A minibinder for a Sphingomonas hemerythrin-like protein

A tryptophan stood out on one helix of our target, offering a broad aromatic ring to anything that settled beside it. Around it lay a patch of mostly hydrophobic residues bordered by arginines. The target was a hemerythrin-like domain-containing protein from Sphingomonas, and the binder was a helical miniprotein of 79 residues.

The target sequence: MTPSTCLTRLDEHQATILGILQRGERLLKAPERDAPALARARWELARALLAYQGFKHRELFDPVAASGCPRRAPVARRLKGECEAVGESFRAYVAKWSAVSVLDCWAEYQPAALRLIAQVRDHLARERRETAALLTA

The starting binder: DDEKQEAAIRAALKEFEEFFKELKEELEEKKKQNDEGSVEELIEDIREAFKFFLDIMQRFMKFRRKLEGRLPRFLRRRQ

Structure prediction before any mutation:
Amino acid sequence: MTPSTCLTRLDEHQATILGILQRGERLLKAPERDAPALARARWELARALLAYQGFKHRELFDPVAASGCPRRAPVARRLKGECEAVGESFRAYVAKWSAVSVLDCWAEYQPAALRLIAQVRDHLARERRETAALLTA
Amino acid sequence: DDEKQEAAIRAALKEFEEFFKELKEELEEKKKQNDEGSVEELIEDIREAFKFFLDIMQRFMKFRRKLEGRLPRFLRRRQ
């Protein structure tokens, strides 16, 4: 896969994720507390994050790490570890908020959900920058 | 309390069942609309979503044992 094609694919994955996060944020700020729609957004986000993680590992992090390049392989391994940590944080989030009625604990849930959205947005932005640098070096 | 948490977990299972049904309907629509380029990707997405769901369910298994081995309906296929 060429670097240009890889970045295009990465941008497509990130756009899908960002769209889901935007919808989740709109649902969280709406006066009507639509718990079913929020739950669907969580599962859609899970699908999108898993697809993105699979893409990055298969097409970017694993090939660069295996290349043996002393400059780029350690960066790819670090980015892979950060990706896995975000994935684990997200699994814990889903497990927690799938085990309660969010309407019964909205005061705790709403800020936690908004914090997750912010964390994922920050992760995507940082990863896009570092991946672009990795591919163009 | 255990009763409230079990009710929330059952609701989550029902939500996942509905989401899974929506994915299957999406797959049928893509086939019908000649959107063949994304059929294989959707099948893989469904497989990964199911693995993710099983990981979440394993985190709830202590409630199953406490409730005398009650299982989510679609996971009762063992003999």

Nothing here was measured: the structures were predicted, and every effect on binding was a computed judgment of the modelled interface.

At the start, the binder's first helix laid F16 and F19 against that tryptophan, the target's W43. Its second helix set F52 into the hydrophobic patch and D55 beside the target's R91. Each design was built from the current lead and compared with it.

We begin with F52M, which was predicted to be tolerated, with no real change. The binder's phenylalanine had touched the target's W43, A46, L50, F90, R91 and V94. Methionine kept only A46, L50 and R91, while the binder's I56 picked up W43, which may have compensated. The starting binder remained the lead.

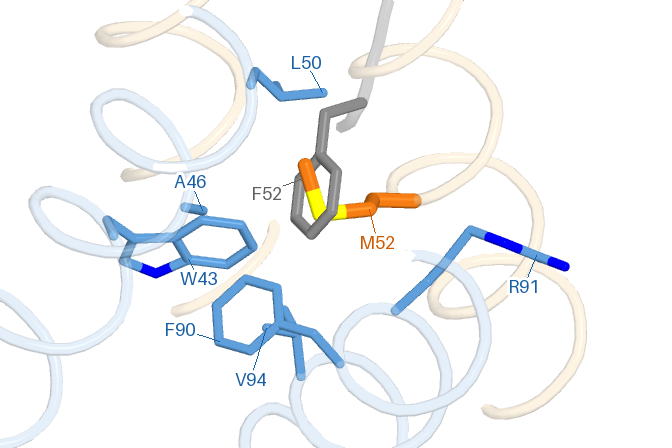
F52M near target W43, A46, L50, F90, R91 and V94, with the old side chain gray, the new one orange and target residues blue. Only one of the repeated predictions is pictured each time, with dashes for its possible hydrogen bonds; some don't hold up in repeat predictions, and the text doesn't count them.

The pair E26R and E48Q brought a large predicted gain. The pose shifted. In the first helix, R26 gave up the glutamate's salt bridge to target R47, and the binder's E22 took it over. In the second, E48 had only grazed target L50, whereas Q48 rested against it and hydrogen-bonded to Q53. A neutral amide plausibly suits that partly hydrophobic spot, but neither swap could be credited alone. Both entered the lead.

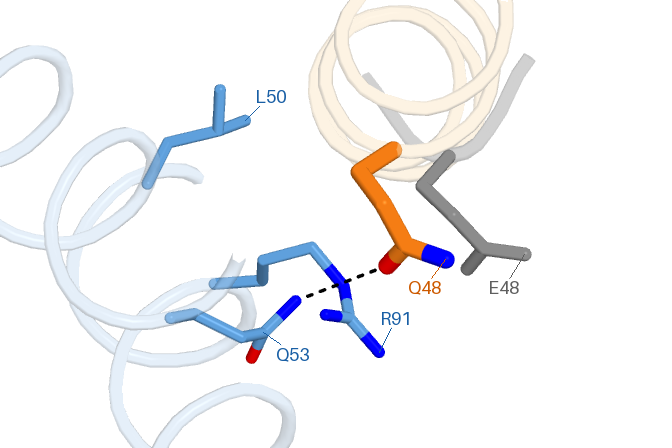
E48Q near target L50, Q53 and R91, with the old binder laid onto the new pose.

E15R with E22Q was predicted to be severely damaging. The binder could no longer be placed reliably. Its E15 had lain against target W43, and its E22 had paired with R47. Removing two negative charges and adding a positive one near an arginine probably hurt, though the swaps' shares were unknown.

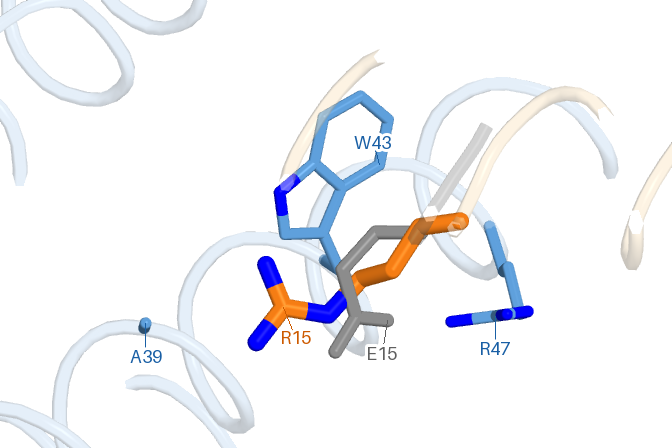
E15R near target A39, W43 and R47, with the variant laid onto the earlier pose.

D55G was computed to be favorable. The second helix gave up a salt bridge to target R91, and the glycine merely brushed A95. Glycine also tends to destabilize helices, so the contacts did not explain the gain; perhaps the helix sat more comfortably without a side chain there. G55 was carried forward.

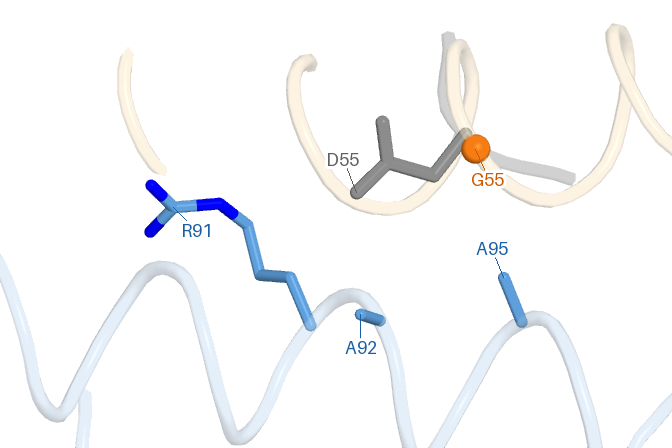
D55G near target R91, A92 and A95.

R59Y gave a large predicted loss. The binder's arginine had reached along target A95 and K96 to the loop residue A99. Tyrosine missed A99, and the binder's Q48 lost its hydrogen bond to Q53 despite new hydrophobic contacts elsewhere. The rigid ring may have nudged the second helix out of position.

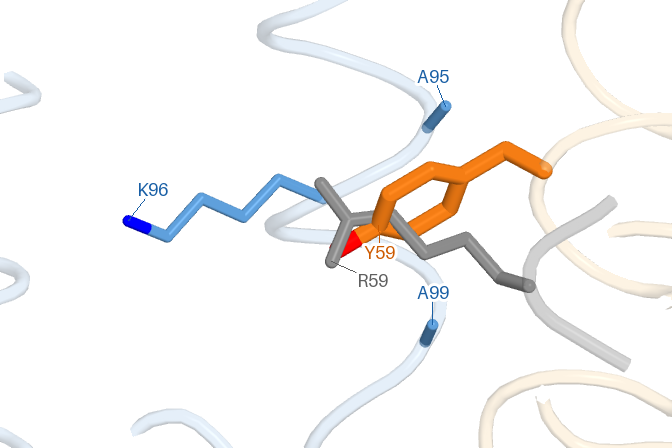
R59Y near target A95, K96 and A99.

Together, F52L and R59I were computed to be strongly unfavorable. Leucine retained target W43, R91 and V94 but lost A46 and F90, while isoleucine kept A95 and A99 without K96. Hydrogen bonds from the binder's Q5 to the A99 backbone and from its Q48 to Q53 also disappeared. Either branched side chain could have been responsible.

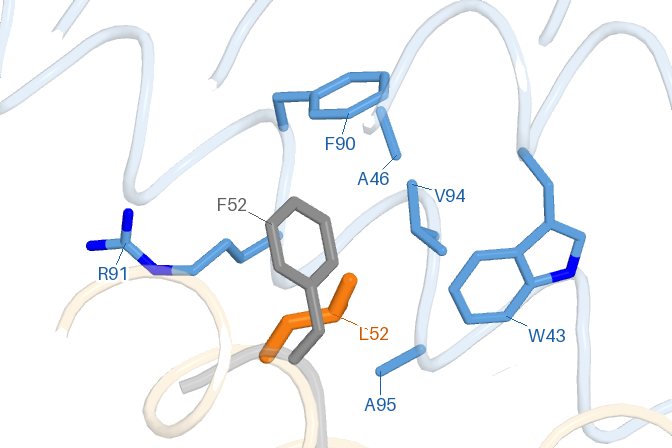
F52L near target W43, A46, F90, R91, V94 and A95.

I56T was predicted to be highly damaging. This second-helix isoleucine had leaned on target W43, and with threonine the prediction found no dependable placement. A smaller, polar side chain presumably covered the ring poorly.

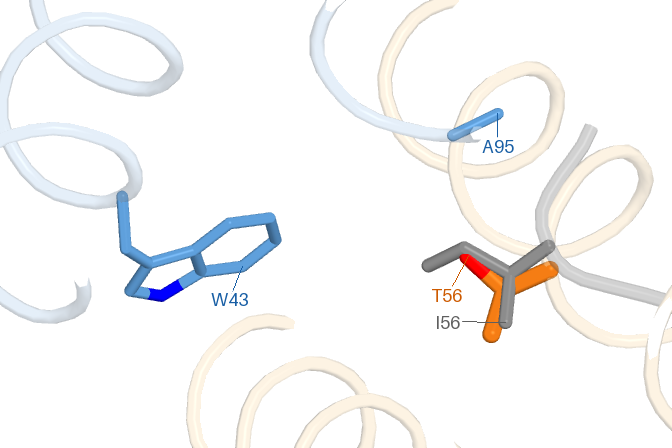
I56T near target W43 and A95.

With R59Q came a predicted gain. Glutamine kept the arginine's contacts with target A95 and A99 and let go of K96. It stayed slender and flexible while removing a positive charge beside that lysine, a likely reason for the improvement. This design became the current lead.

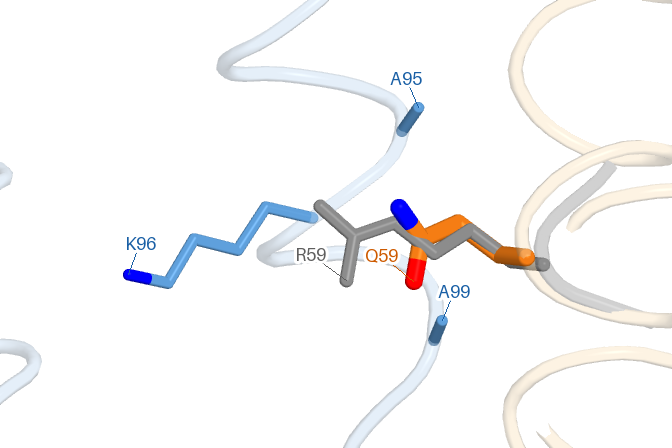
R59Q near target A95, K96 and A99.

R26D was computed to be very unfavorable. Neither residue held a lasting contact with the target, yet the binder's F19 left W43 and its Q48 lost the bond to Q53. Aspartate's weak preference for helices might have unsettled the first helix, but no direct contact accounted for the result.

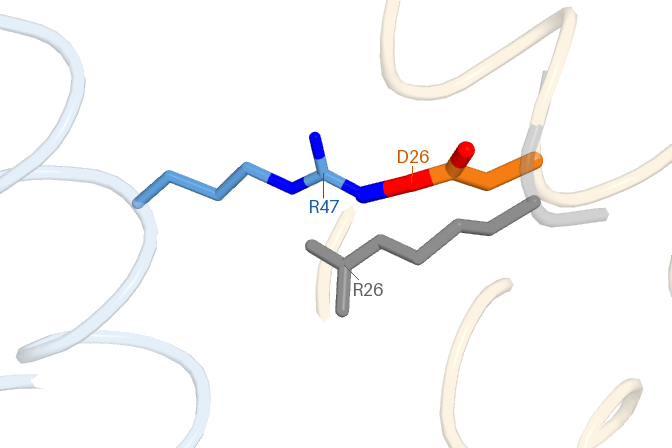
R26D near target R47, with the old binder laid onto the new pose.

I56V produced a steep predicted loss. Shorter by one carbon, valine touched target A95 instead of W43, and the binder's F19 also slipped off the tryptophan. Taken with the threonine result, this suggested that position 56 needed reach, and that being hydrophobic was not enough.

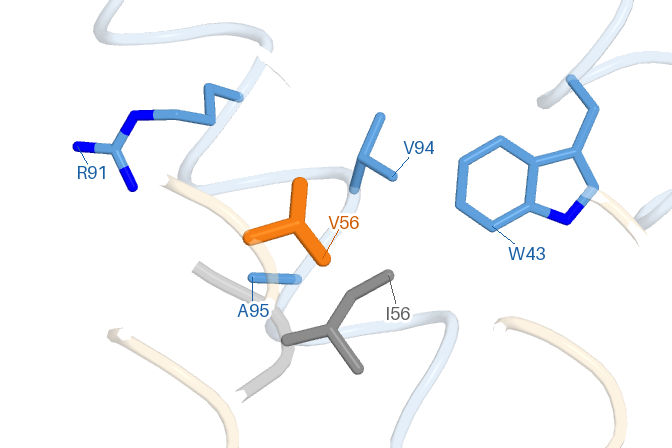
I56V near target W43, R91, V94 and A95.

Q48D was predicted to be heavily damaging. The binder's glutamine had hydrogen-bonded to target Q53, whereas aspartate only skimmed L50 and G54, and several first-helix contacts fell away. Glutamate had also made little contact here, so the site seemed to prefer a neutral amide to an acid.

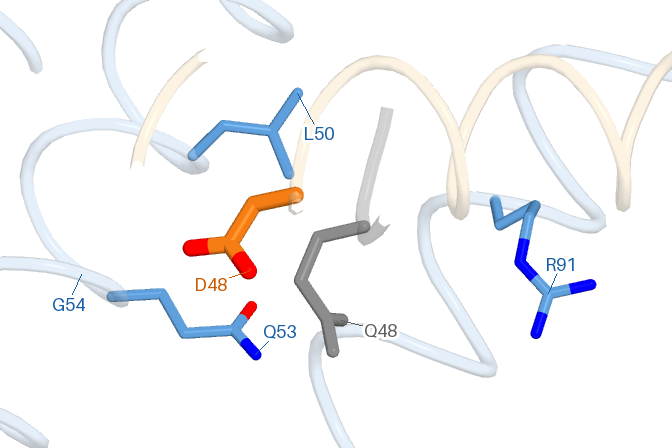
Q48D near target L50, Q53, G54 and R91.

Combining S38E and Q59Y led to a large predicted loss. Binder position 38 had no regular target partner before or after. Tyrosine traded target A99 for K96, and the binder's A12 and F19 came away from S98 and W43. The earlier tyrosine result made it the likelier cause, though S38E was never tested alone.

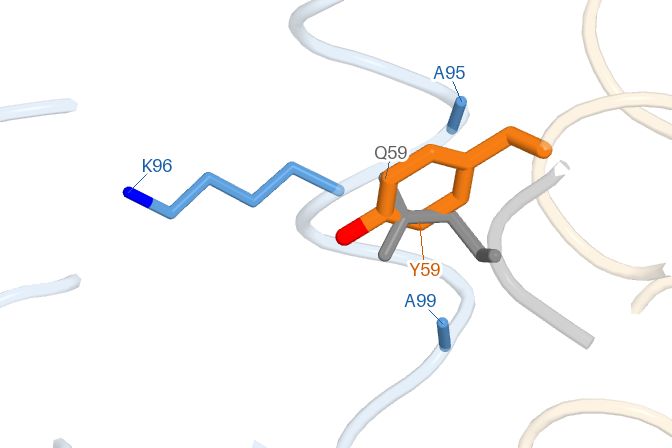
Q59Y near target A95, K96 and A99.

E44A with F60L was computed to be unfavorable. Neither second-helix position touched the target consistently in either design, but the binder's Q48 lost its bond to Q53. The effect was presumably indirect and could not be assigned to one swap.

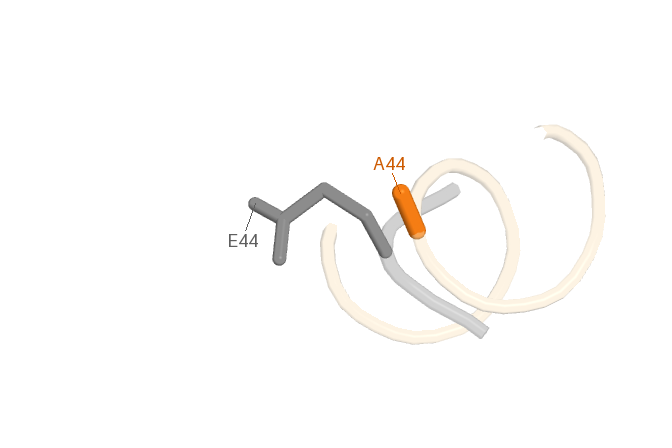
E44A, with no target residue close enough to be drawn.

For I46Y, the predicted loss was large. Both side chains stayed clear of the target, while the binder's neighboring D45 lost contact with L50. A bulky ring may have disturbed the fit between the binder's own helices, something the interface contacts could not establish.

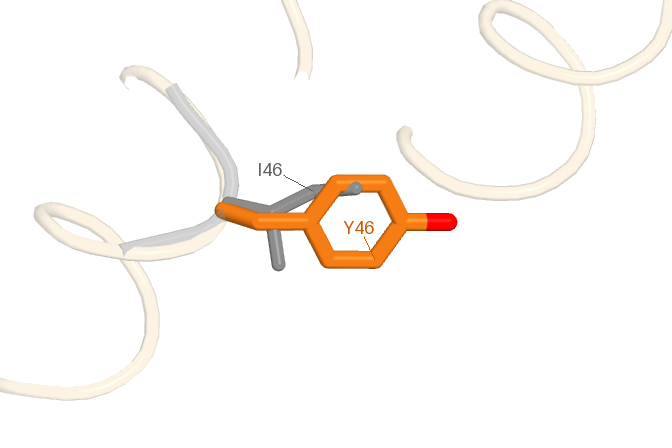
I46Y, with no target residue close enough to be drawn.

K24V with Q59Y was predicted to be badly damaging. Binder position 24 stayed off the interface. Tyrosine again exchanged target A99 for K96, and contacts with S98, W43 and L50 were lost as others formed. The repetition pointed toward the tyrosine without clearing the valine.

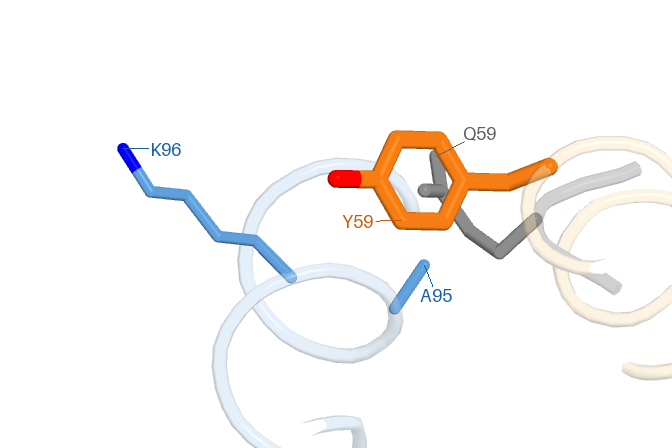
Q59Y near target A95 and K96, with the old binder laid onto the new pose.

E15D registered a predicted loss. The first-helix aspartate still touched target W43, as glutamate had, although the binder's D45 left L50. The charge was unchanged, so shorter reach or poorer helix formation may have mattered.

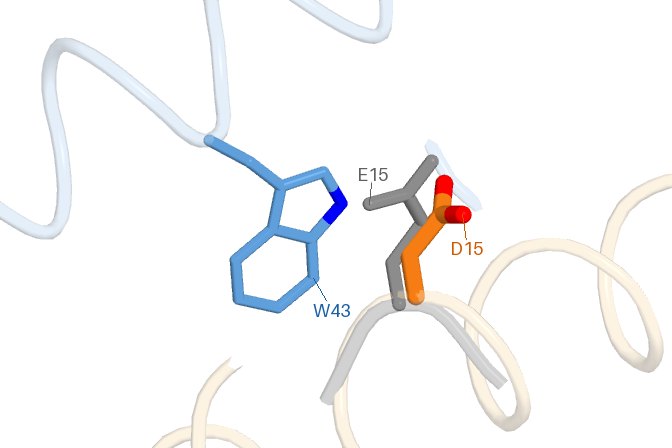
E15D beside target W43.

K51W was computed to be sharply unfavorable. The binder's lysine had lain against target R91 despite their like charges. Tryptophan kept the contact and removed that repulsion, but the binder's F16 lost W43 and its Q48 lost Q53. The extra bulk probably cost more than the charge had.

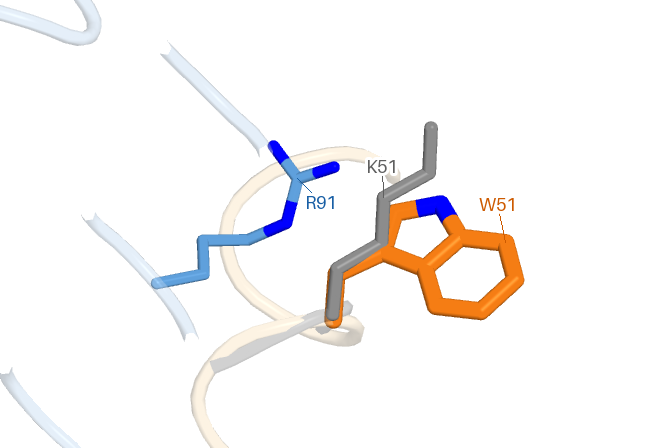
K51W beside target R91.

E22D was predicted to be damaging. Glutamate in the first helix had formed a salt bridge with target R47, and the shorter aspartate apparently could not reach. The bond between the binder's Q48 and target Q53 went too.

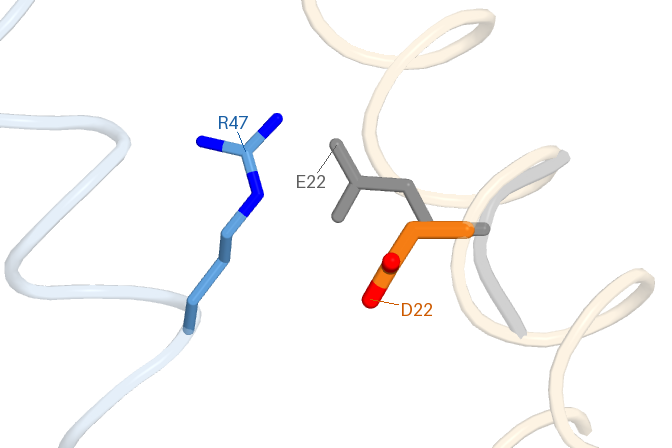
E22D near target R47.

Q5M with K51A resulted in a major predicted loss, leaving the binder's position uncertain. Methionine could not reproduce the hydrogen bond from the binder's Q5 to the backbone of target A99, and alanine lacked the long chain that K51 had laid against R91. Either loss, or both, might have been decisive.

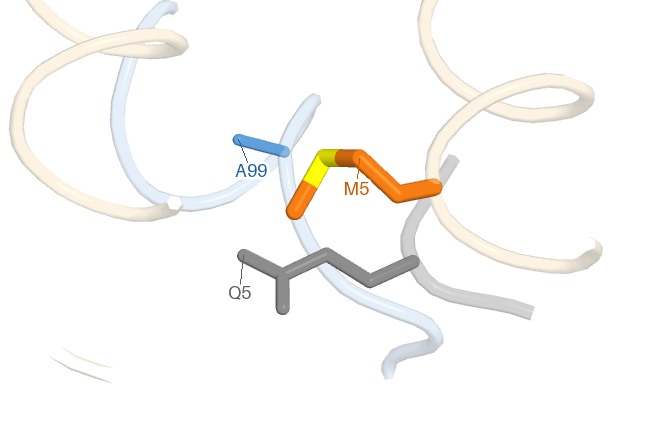
Q5M near target A99, with the variant laid onto the earlier pose.

The best design overall carried E26R, E48Q, D55G and R59Q. It was computed to be far more favorable than the start, with a confidently predicted interface.

Its sequence: DDEKQEAAIRAALKEFEEFFKELKERLEEKKKQNDEGSVEELIEDIRQAFKFFLGIMQQFMKFRRKLEGRLPRFLRRRQ

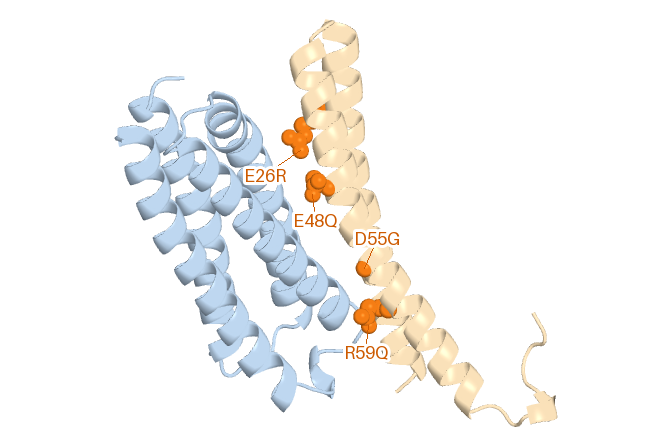
The whole final complex, with the target pale blue, the binder pale orange and side chains that differ from the start as orange spheres.

So what did this target want? The predictions favored a hydrophobic collar around its W43, built from the binder's F16, F19, F52 and I56. Position 52 tolerated methionine in the starting pose, but 56 needed more reach than valine or threonine offered. Glutamate was preferred to aspartate at binder position 15, beside W43, and at 22, opposite R47.

Toward the edges, the predictions favored glutamine at binder position 48 for target Q53 and at 59 for A95 and A99, with glycine at 55 and lysine over tryptophan at 51. The best model also used the binder's Q5 to hold the A99 backbone, K4 to pair with target D104, and E41 and D45 to pair with R58, though none of these was tested alone. The predictions argued against bulky rings at binder positions 46, 51 and 59, against aspartate at 26 and 48, and against assuming that a residue with no target contact was free to change.